The target was a polymerase nucleotidyl transferase domain-containing protein from Cyanobacteriota.

Target sequence: MNEQILNRLDISPLKLTNFCQENYILELSVFGSVLRDDFTKISDIDILVIFDPQIKLSLMDLVGIQYKLEEKIGRKVDLIEKRSIENSHNWIRRKNILETAQIIYQESFFMR

Starting nanobody binder, numbered sequentially: QVQLVESGGGLVQAGGSLRLSCAASGRTSSIRLMGWFRQAPGKERDIVAAIFWGDGRTYYADSVKGRFTISRDNAKNTVYLQMNSLKPEDTAVYYCNANVKSGSSVLGEDSWGQGTQVTVSS

The predicted pose of the binder on its target:
Amino acid sequence: MNEQILNRLDISPLKLTNFCQENYILELSVFGSVLRDDFTKISDIDILVIFDPQIKLSLMDLVGIQYKLEEKIGRKVDLIEKRSIENSHNWIRRKNILETAQIIYQESFFMR
Amino acid sequence: QVQLVESGGGLVQAGGSLRLSCAASGRTSSIRLMGWFRQAPGKERDIVAAIFWGDGRTYYADSVKGRFTISRDNAKNTVYLQMNSLKPEDTAVYYCNANVKSGSSVLGEDSWGQGTQVTVSS
Repeated sequence: MNEQILNRLDISPLKLTNFCQENYILELSVFGSVLRDDFTKISDIDILVIFDPQIKLSLMDLVGIQYKLEEKIGRKVDLIEKRSIENSHNWIRRKNILETAQIIYQESFFMR
Repeated sequence: QVQLVESGGGLVQAGGSLRLSCAASGRTSSIRLMGWFRQAPGKERDIVAAIFWGDGRTYYADSVKGRFTISRDNAKNTVYLQMNSLKPEDTAVYYCNANVKSGSSVLGEDSWGQGTQVTVSS
């Protein structure tokens, strides 16, 4: 449980959980400045998500989900699907993001 | 399905302006949002701007804020992208997109135009 990160996002664990469940998110991670000392009140939030693979999402669905998250957090969000980064030919960007990202929501937290 | 017809691309000098249009036809009552993406050579297709069909709220990529304006004409099911103060880095193929409500999902399906080239020289 990453209390410092959730505090920086200004979102309760319950609100984050509800958002992820409503939007077919299996895992949500943060990376970038939110994890560093240079994070400010005006910094954007860099987010990686894994969606339910049985749900076909369009690129515009991602725009809609990003926008809803921005409304709940009150900050700009850069939302990226983690699997698209894992398949990126830009191996430097792939390595840097995947090695630094911190998971703050995972569906496995809610066992059936 | 929704069909999209794009127009307005071309060659323009840096600092110039272009206006893209995208007319939607077919099952337009199911449109949730429409917008524009662009793809430069060797890069991924990126969002430029979007407009929500219900309330008219707009979204812009940071790189185009203050220079580009998305608007719509609901009677014509058409979206416009006014591109001002164009820079060479705006050079790309611009794609219109309509996100349409799917019957079994709260998420939609994307329909794409064929793309229109915008080239900004200088």

All structures and binding outcomes here were computational predictions, and none was measured.

The first candidate carried N99M in the binder's CDR3, where N99 had hydrogen-bonded to target S58 and D61 and packed against M60. The sequence containing N99M was predicted to bind more loosely, so the starting design remained the template, the best design so far. No reliable binding geometry emerged, probably because methionine could not replace the amide's hydrogen bonds.

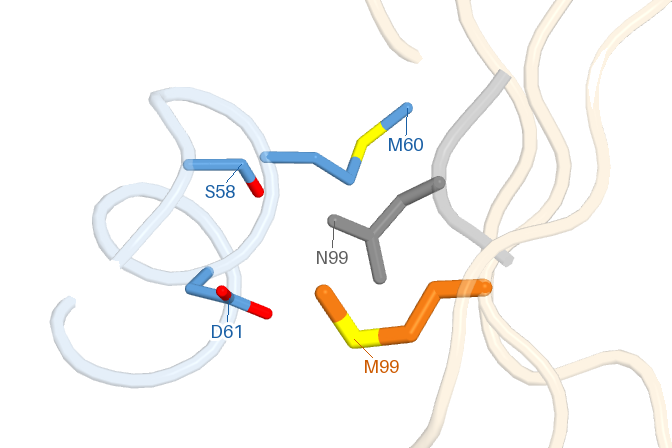
N99M beside target S58, M60 and D61, with the old side chain gray, the new one orange and target residues blue. Here and below, any dashes link polar atoms that lie close in one sampled model; the discussion ignores those that don't recur across predictions.

The next candidate was R32D+A50M+R57W. Binder R32 had formed a salt bridge with target D61, binder A50 had rested on target M60, and binder R57 had engaged target Y67 and E71. With these substitutions, predicted affinity fell. The binder could not be placed with confidence; charge repulsion at target D61 and crowding at M60 were both plausible causes.

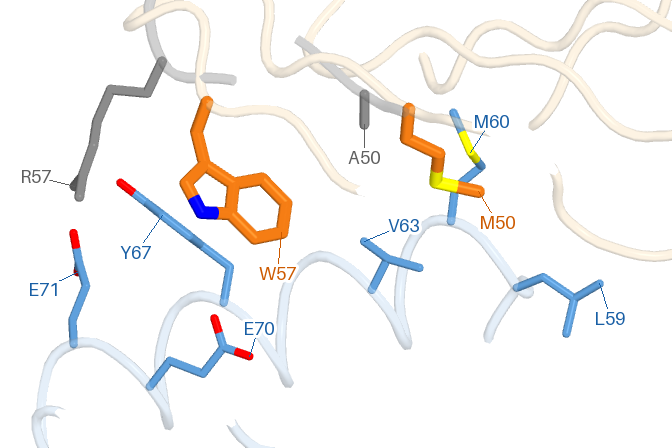
R57W and A50M near target M60, V63, Y67 and E71.

In L33E+N99R+G108S, the binder's old leucine had touched target M60, its asparagine had bonded to target S58 and D61, and its glycine backbone had also bonded to D61. The combination disfavored modelled binding. The new contacts were uncertain, but burying charged groups beside the target's methionine may have been costly.

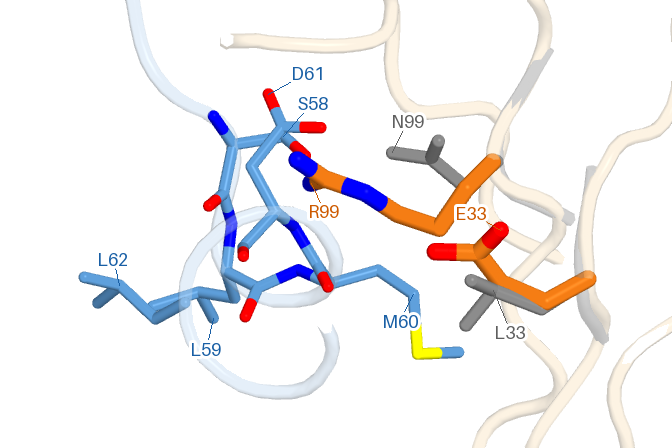
N99R and L33E overlaid on the template's pose, near target S58, M60 and D61.

V106G+D110S changed a CDR3 valine that lay against target Y24 and an aspartate that hydrogen-bonded to target S58 and the backbone of L59 and M60. This sequence was expected to bind less tightly, and it gave no dependable pose. Aspartate suits the exposed backbone amides at the start of a helix, a role that the shorter, neutral serine may have filled poorly.

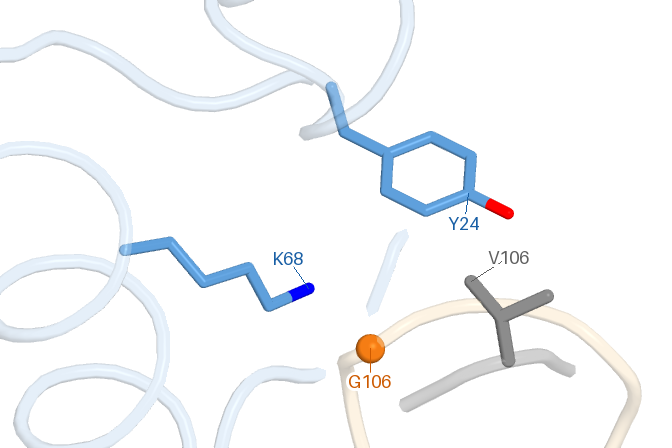
V106G overlaid on the template's pose, near target Y24 and K68.

L33T+N99R altered binder residues that both contacted target M60, the asparagine also bonding to target S58 and D61. When the binder carried this pair, its computed affinity dropped. Its placement was unresolved, and losing the asparagine was a likely contributor, since that position had already proved sensitive alone.

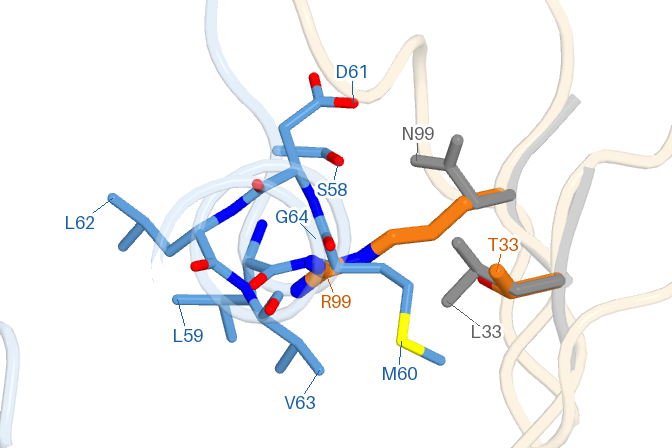
N99R and L33T overlaid on the template's pose, near target S58, M60, D61 and V63.

S105G+V106P changed CDR3 neighbors, of which the serine had grazed target Y24 and the valine had packed against it. The pair favored predicted binding and entered the template. Binder G105 and P106 met the tyrosine much as their predecessors had, so contacts did not explain the gain. A flexible glycine beside a rigid proline may have suited the loop's turn.

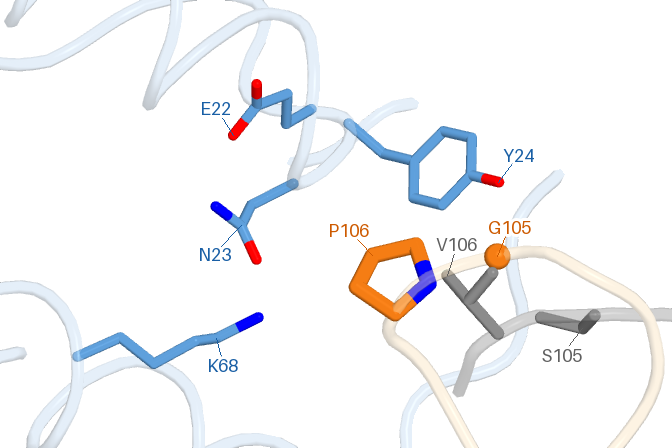
V106P and S105G beside target E22, N23, Y24 and K68.

L107V shortened a binder side chain that had packed against target Y24, L57 and D61. The sequence containing it was predicted to bind more tightly and became the template. The valine only brushed those residues and target I55 and K56, while binder L33 gained target V63 and binder P106 gained target I65. Some contacts disappeared, including the salt bridge from binder D62 to target K76. The smaller side chain perhaps let the loop settle better.

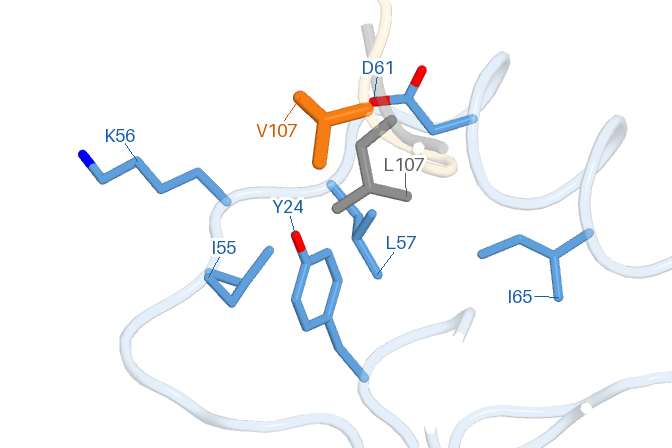
L107V among target Y24, I55, K56, L57 and D61.

L33Q replaced the CDR1 leucine that now touched target M60 and V63. With glutamine there, predicted affinity held about steady, and the template was retained. Binder Q33 still packed against target M60 and added a hydrogen bond to its backbone, which may have offset the lost contact with target V63.

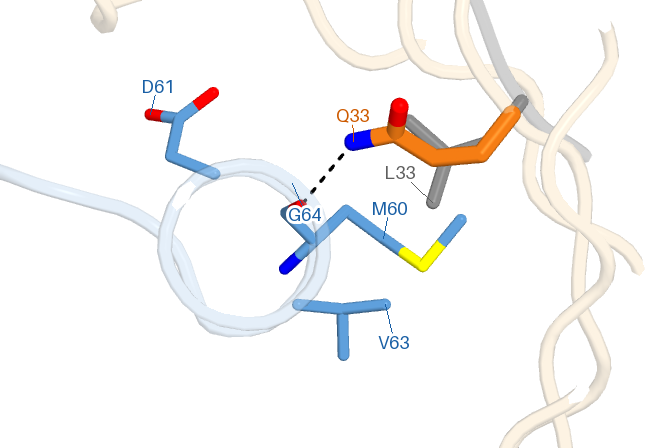
L33Q beside target M60, D61, V63 and G64.

Next came G35N+N97R+V107P. Binder G35 had skimmed target M60, binder N97 had packed against it, and binder V107 had lightly touched the patch around target L57. Together the substitutions strongly disfavored computed binding. No convincing complex emerged; larger residues may have crowded the target's methionine, or another proline may have distorted CDR3.

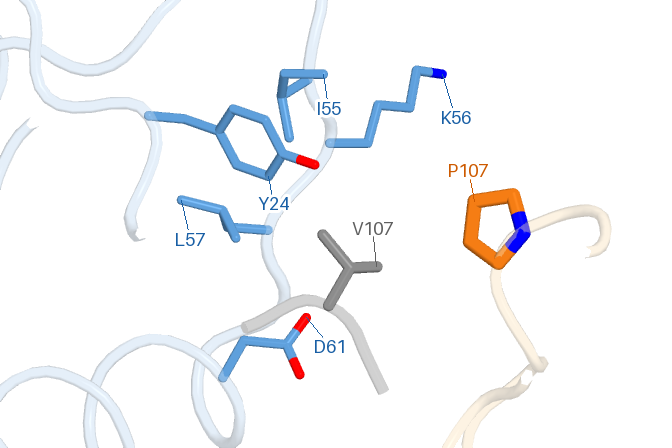
V107P overlaid on the template's pose, near target Y24, L57 and D61.

R57Q+N99I+D110N replaced binder residues that had respectively contacted target Y67 and E70, target M60 and D61, and target S58. The resulting sequence was predicted to bind far more loosely. Without a trustworthy pose, the cause could only be inferred, but isoleucine could not supply the asparagine's hydrogen bond to target D61.

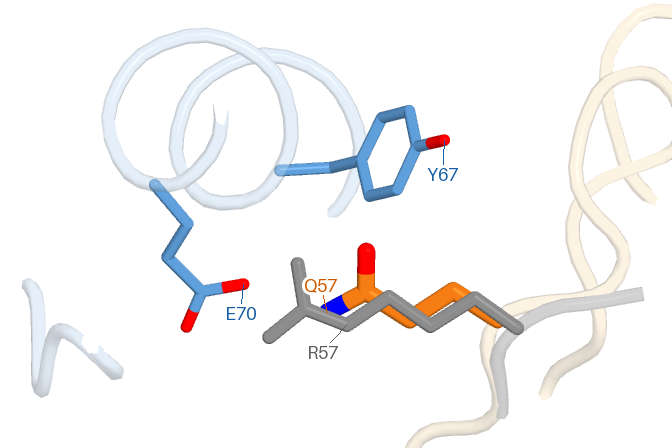
R57Q overlaid on the template's pose, near target Y67 and E70.

In A50L+P106W+V107K, the binder's alanine had met target M60, its proline had lain on target N23, Y24 and I65, and its valine had brushed the target L57 patch. With these substitutions, expected affinity declined. Yet the leucine added target V63, the tryptophan spread over target G64, I65, Y67 and K68, and the lysine bonded to the backbone of target K56. Binder L33, F52 and R57 each lost some packing, suggesting that the added bulk shifted the rest of the interface.

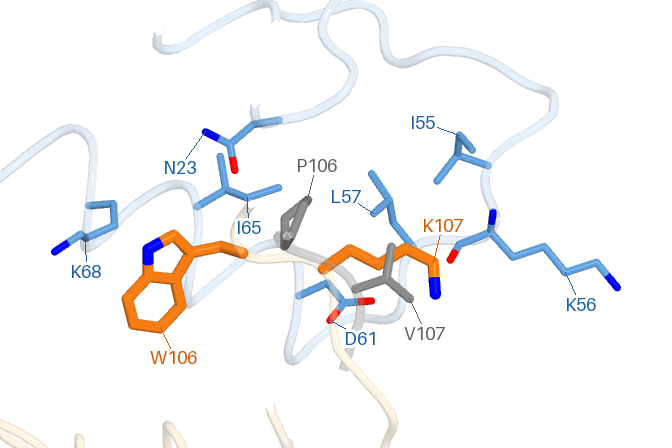
P106W and V107K near target N23, K56, I65 and K68.

R32G+V107S changed the binder arginine paired with target D61 and the valine beside target L57. This pair weighed heavily against predicted binding. The glycine made no consistent contact, and the serine only grazed target K56, L57 and D61. Loss of the salt bridge was a likely cause, although it could not be separated from loss of the nonpolar valine.

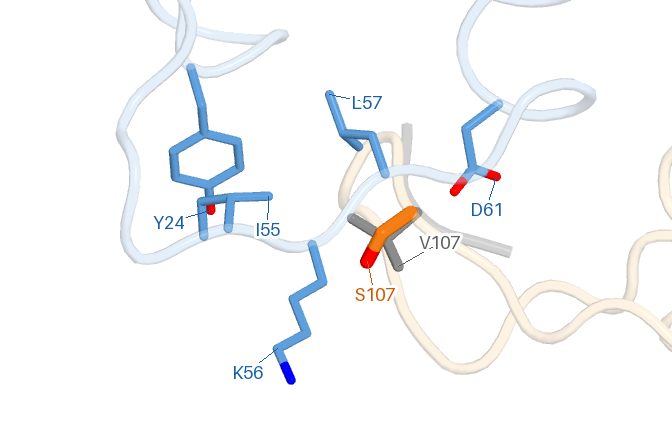
V107S beside target Y24, K56, L57 and D61.

P106T+G108A altered the binder proline resting on target N23, Y24 and I65 and the glycine whose backbone bonded to target D61. The sequence containing both bound much more loosely in the prediction, with no well-defined pose. The loop may have needed the proline's rigidity, or backbone angles that only glycine readily adopts.

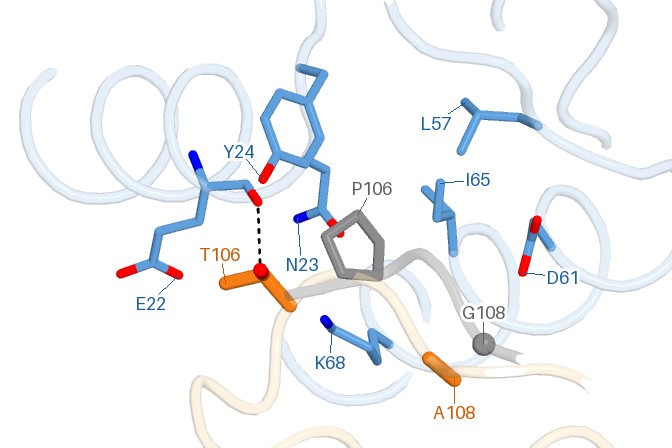
P106T and G108A near target N23, Y24, D61 and I65.

In L33I+R57K+P106G, the binder's leucine had touched target M60 and V63, its arginine target Y67 and E70, and its proline target N23, Y24 and I65. When the binder carried all three, modelled affinity fell. The isoleucine kept only target M60, the lysine paired with target E71, and the glycine just reached target N23 and Y24. Thinner packing at these positions probably contributed.

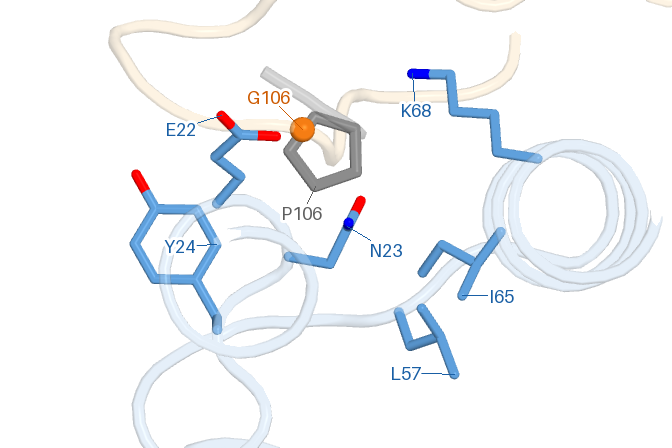
P106G beside target N23, Y24 and I65.

L33Q+R57G+Y59S replaced that same leucine, on target M60 and V63, the arginine that lay on target Y67 and paired with E70, and a CDR2 tyrosine on target V63. The combination favored computed binding and became the template. Binder Q33 bonded to the backbone of target M60, while binder G57 and S59 only skimmed target Y67. Earlier contacts returned: binder I47 with target V63, binder D62 with target K76, and binder N99 with target S58. Since L33Q alone had been neutral, the gain apparently required one or both CDR2 substitutions, which perhaps let the binder sit closer.

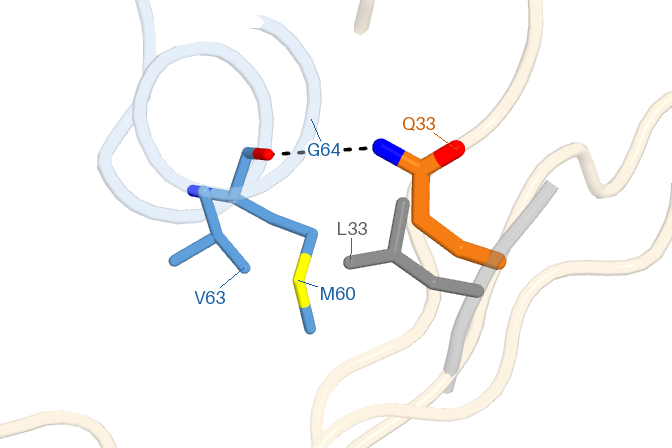
L33Q beside target M60, V63 and G64.

M34N+G108L changed a binder methionine in marginal contact with target M60 and the glycine bonded to target D61. This sequence was expected to bind far less tightly, and its orientation was uncertain. The methionine's position usually points into a nanobody's core, so disturbed folding was as plausible as a leucine crowding CDR3.

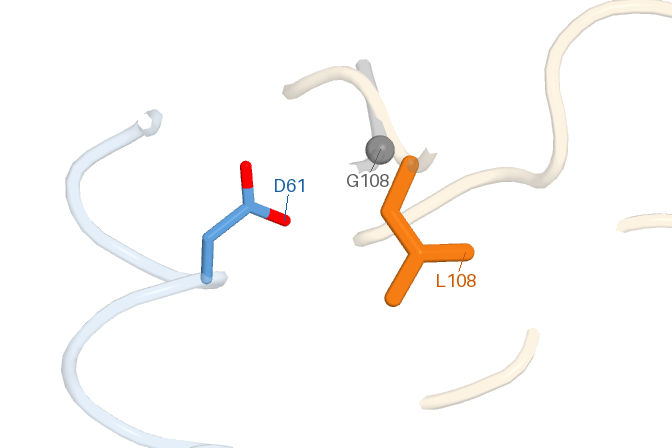
G108L overlaid on the template's pose, near target D61.

In D55N+N97I+G108R, the binder's aspartate had hydrogen-bonded to target Y67 near the like-charged E71, its asparagine had touched target M60, and its glycine had bonded to target D61. With these substitutions, predicted affinity fell sharply. The arginine gained a salt bridge to target D61 and a hydrogen bond to Y24, and the isoleucine kept target M60. However, binder N55 lost steady contact, and binder F37 and A50 came away from target M60. The new polar contacts apparently could not repay those losses.

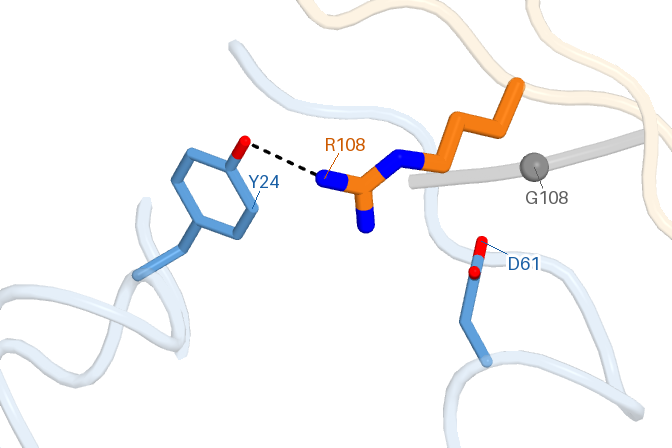
G108R beside target Y24 and D61.

N99V replaced the binder asparagine that bonded to target S58 and D61 and lay against M60. It strongly disfavored predicted binding and left no reliable pose. As with methionine, the likely problem was a nonpolar side chain facing hydrogen-bonding partners.

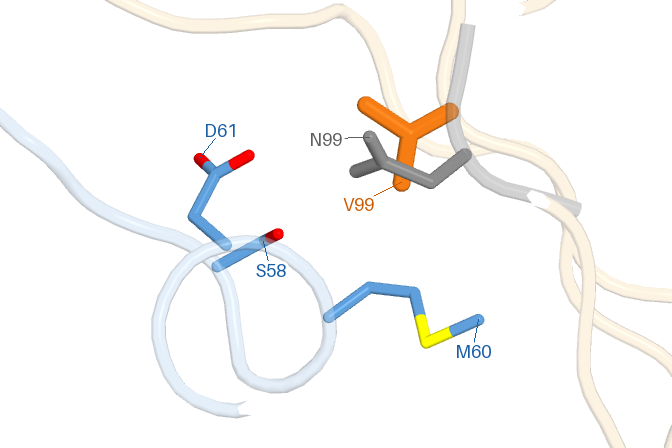
N99V beside target S58, M60 and D61.

The best design was therefore the template carrying L33Q+R57G+Y59S+S105G+V106P+L107V. Its predicted binding was far better than that of the starting design, although confidence in its interface was only moderate.

Final sequence: QVQLVESGGGLVQAGGSLRLSCAASGRTSSIRQMGWFRQAPGKERDIVAAIFWGDGGTSYADSVKGRFTISRDNAKNTVYLQMNSLKPEDTAVYYCNANVKSGSGPVGEDSWGQGTQVTVSS

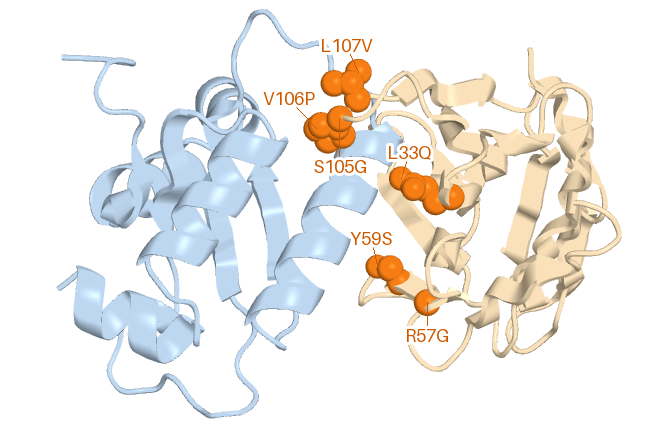
The final complex, with the target pale blue, the binder pale orange and side chains that differ from the start as orange spheres.

Overall, the predictions favored a binder that surrounded target L59 and M60, using aromatic F37 and W112, small A50, and the amides Q33 and N97. They also favored polar partners for target S58 and D61: binder R32, N99, D110 and the backbone of G108. The case for asparagine at binder position 99 was clearest, because single substitutions isolated it; the other three were changed only in combinations.

Near target Y24, the predictions preferred a compact glycine, proline and valine at binder positions 105 to 107. Along target V63 and Y67, they preferred small residues at binder positions 57 and 59, alongside the retained I47, F52 and D55. They argued against nonpolar replacements for binder N99 and, less directly, against any side chain at binder position 108 or extra bulk or charge around target M60, even where a larger residue made new contacts of its own.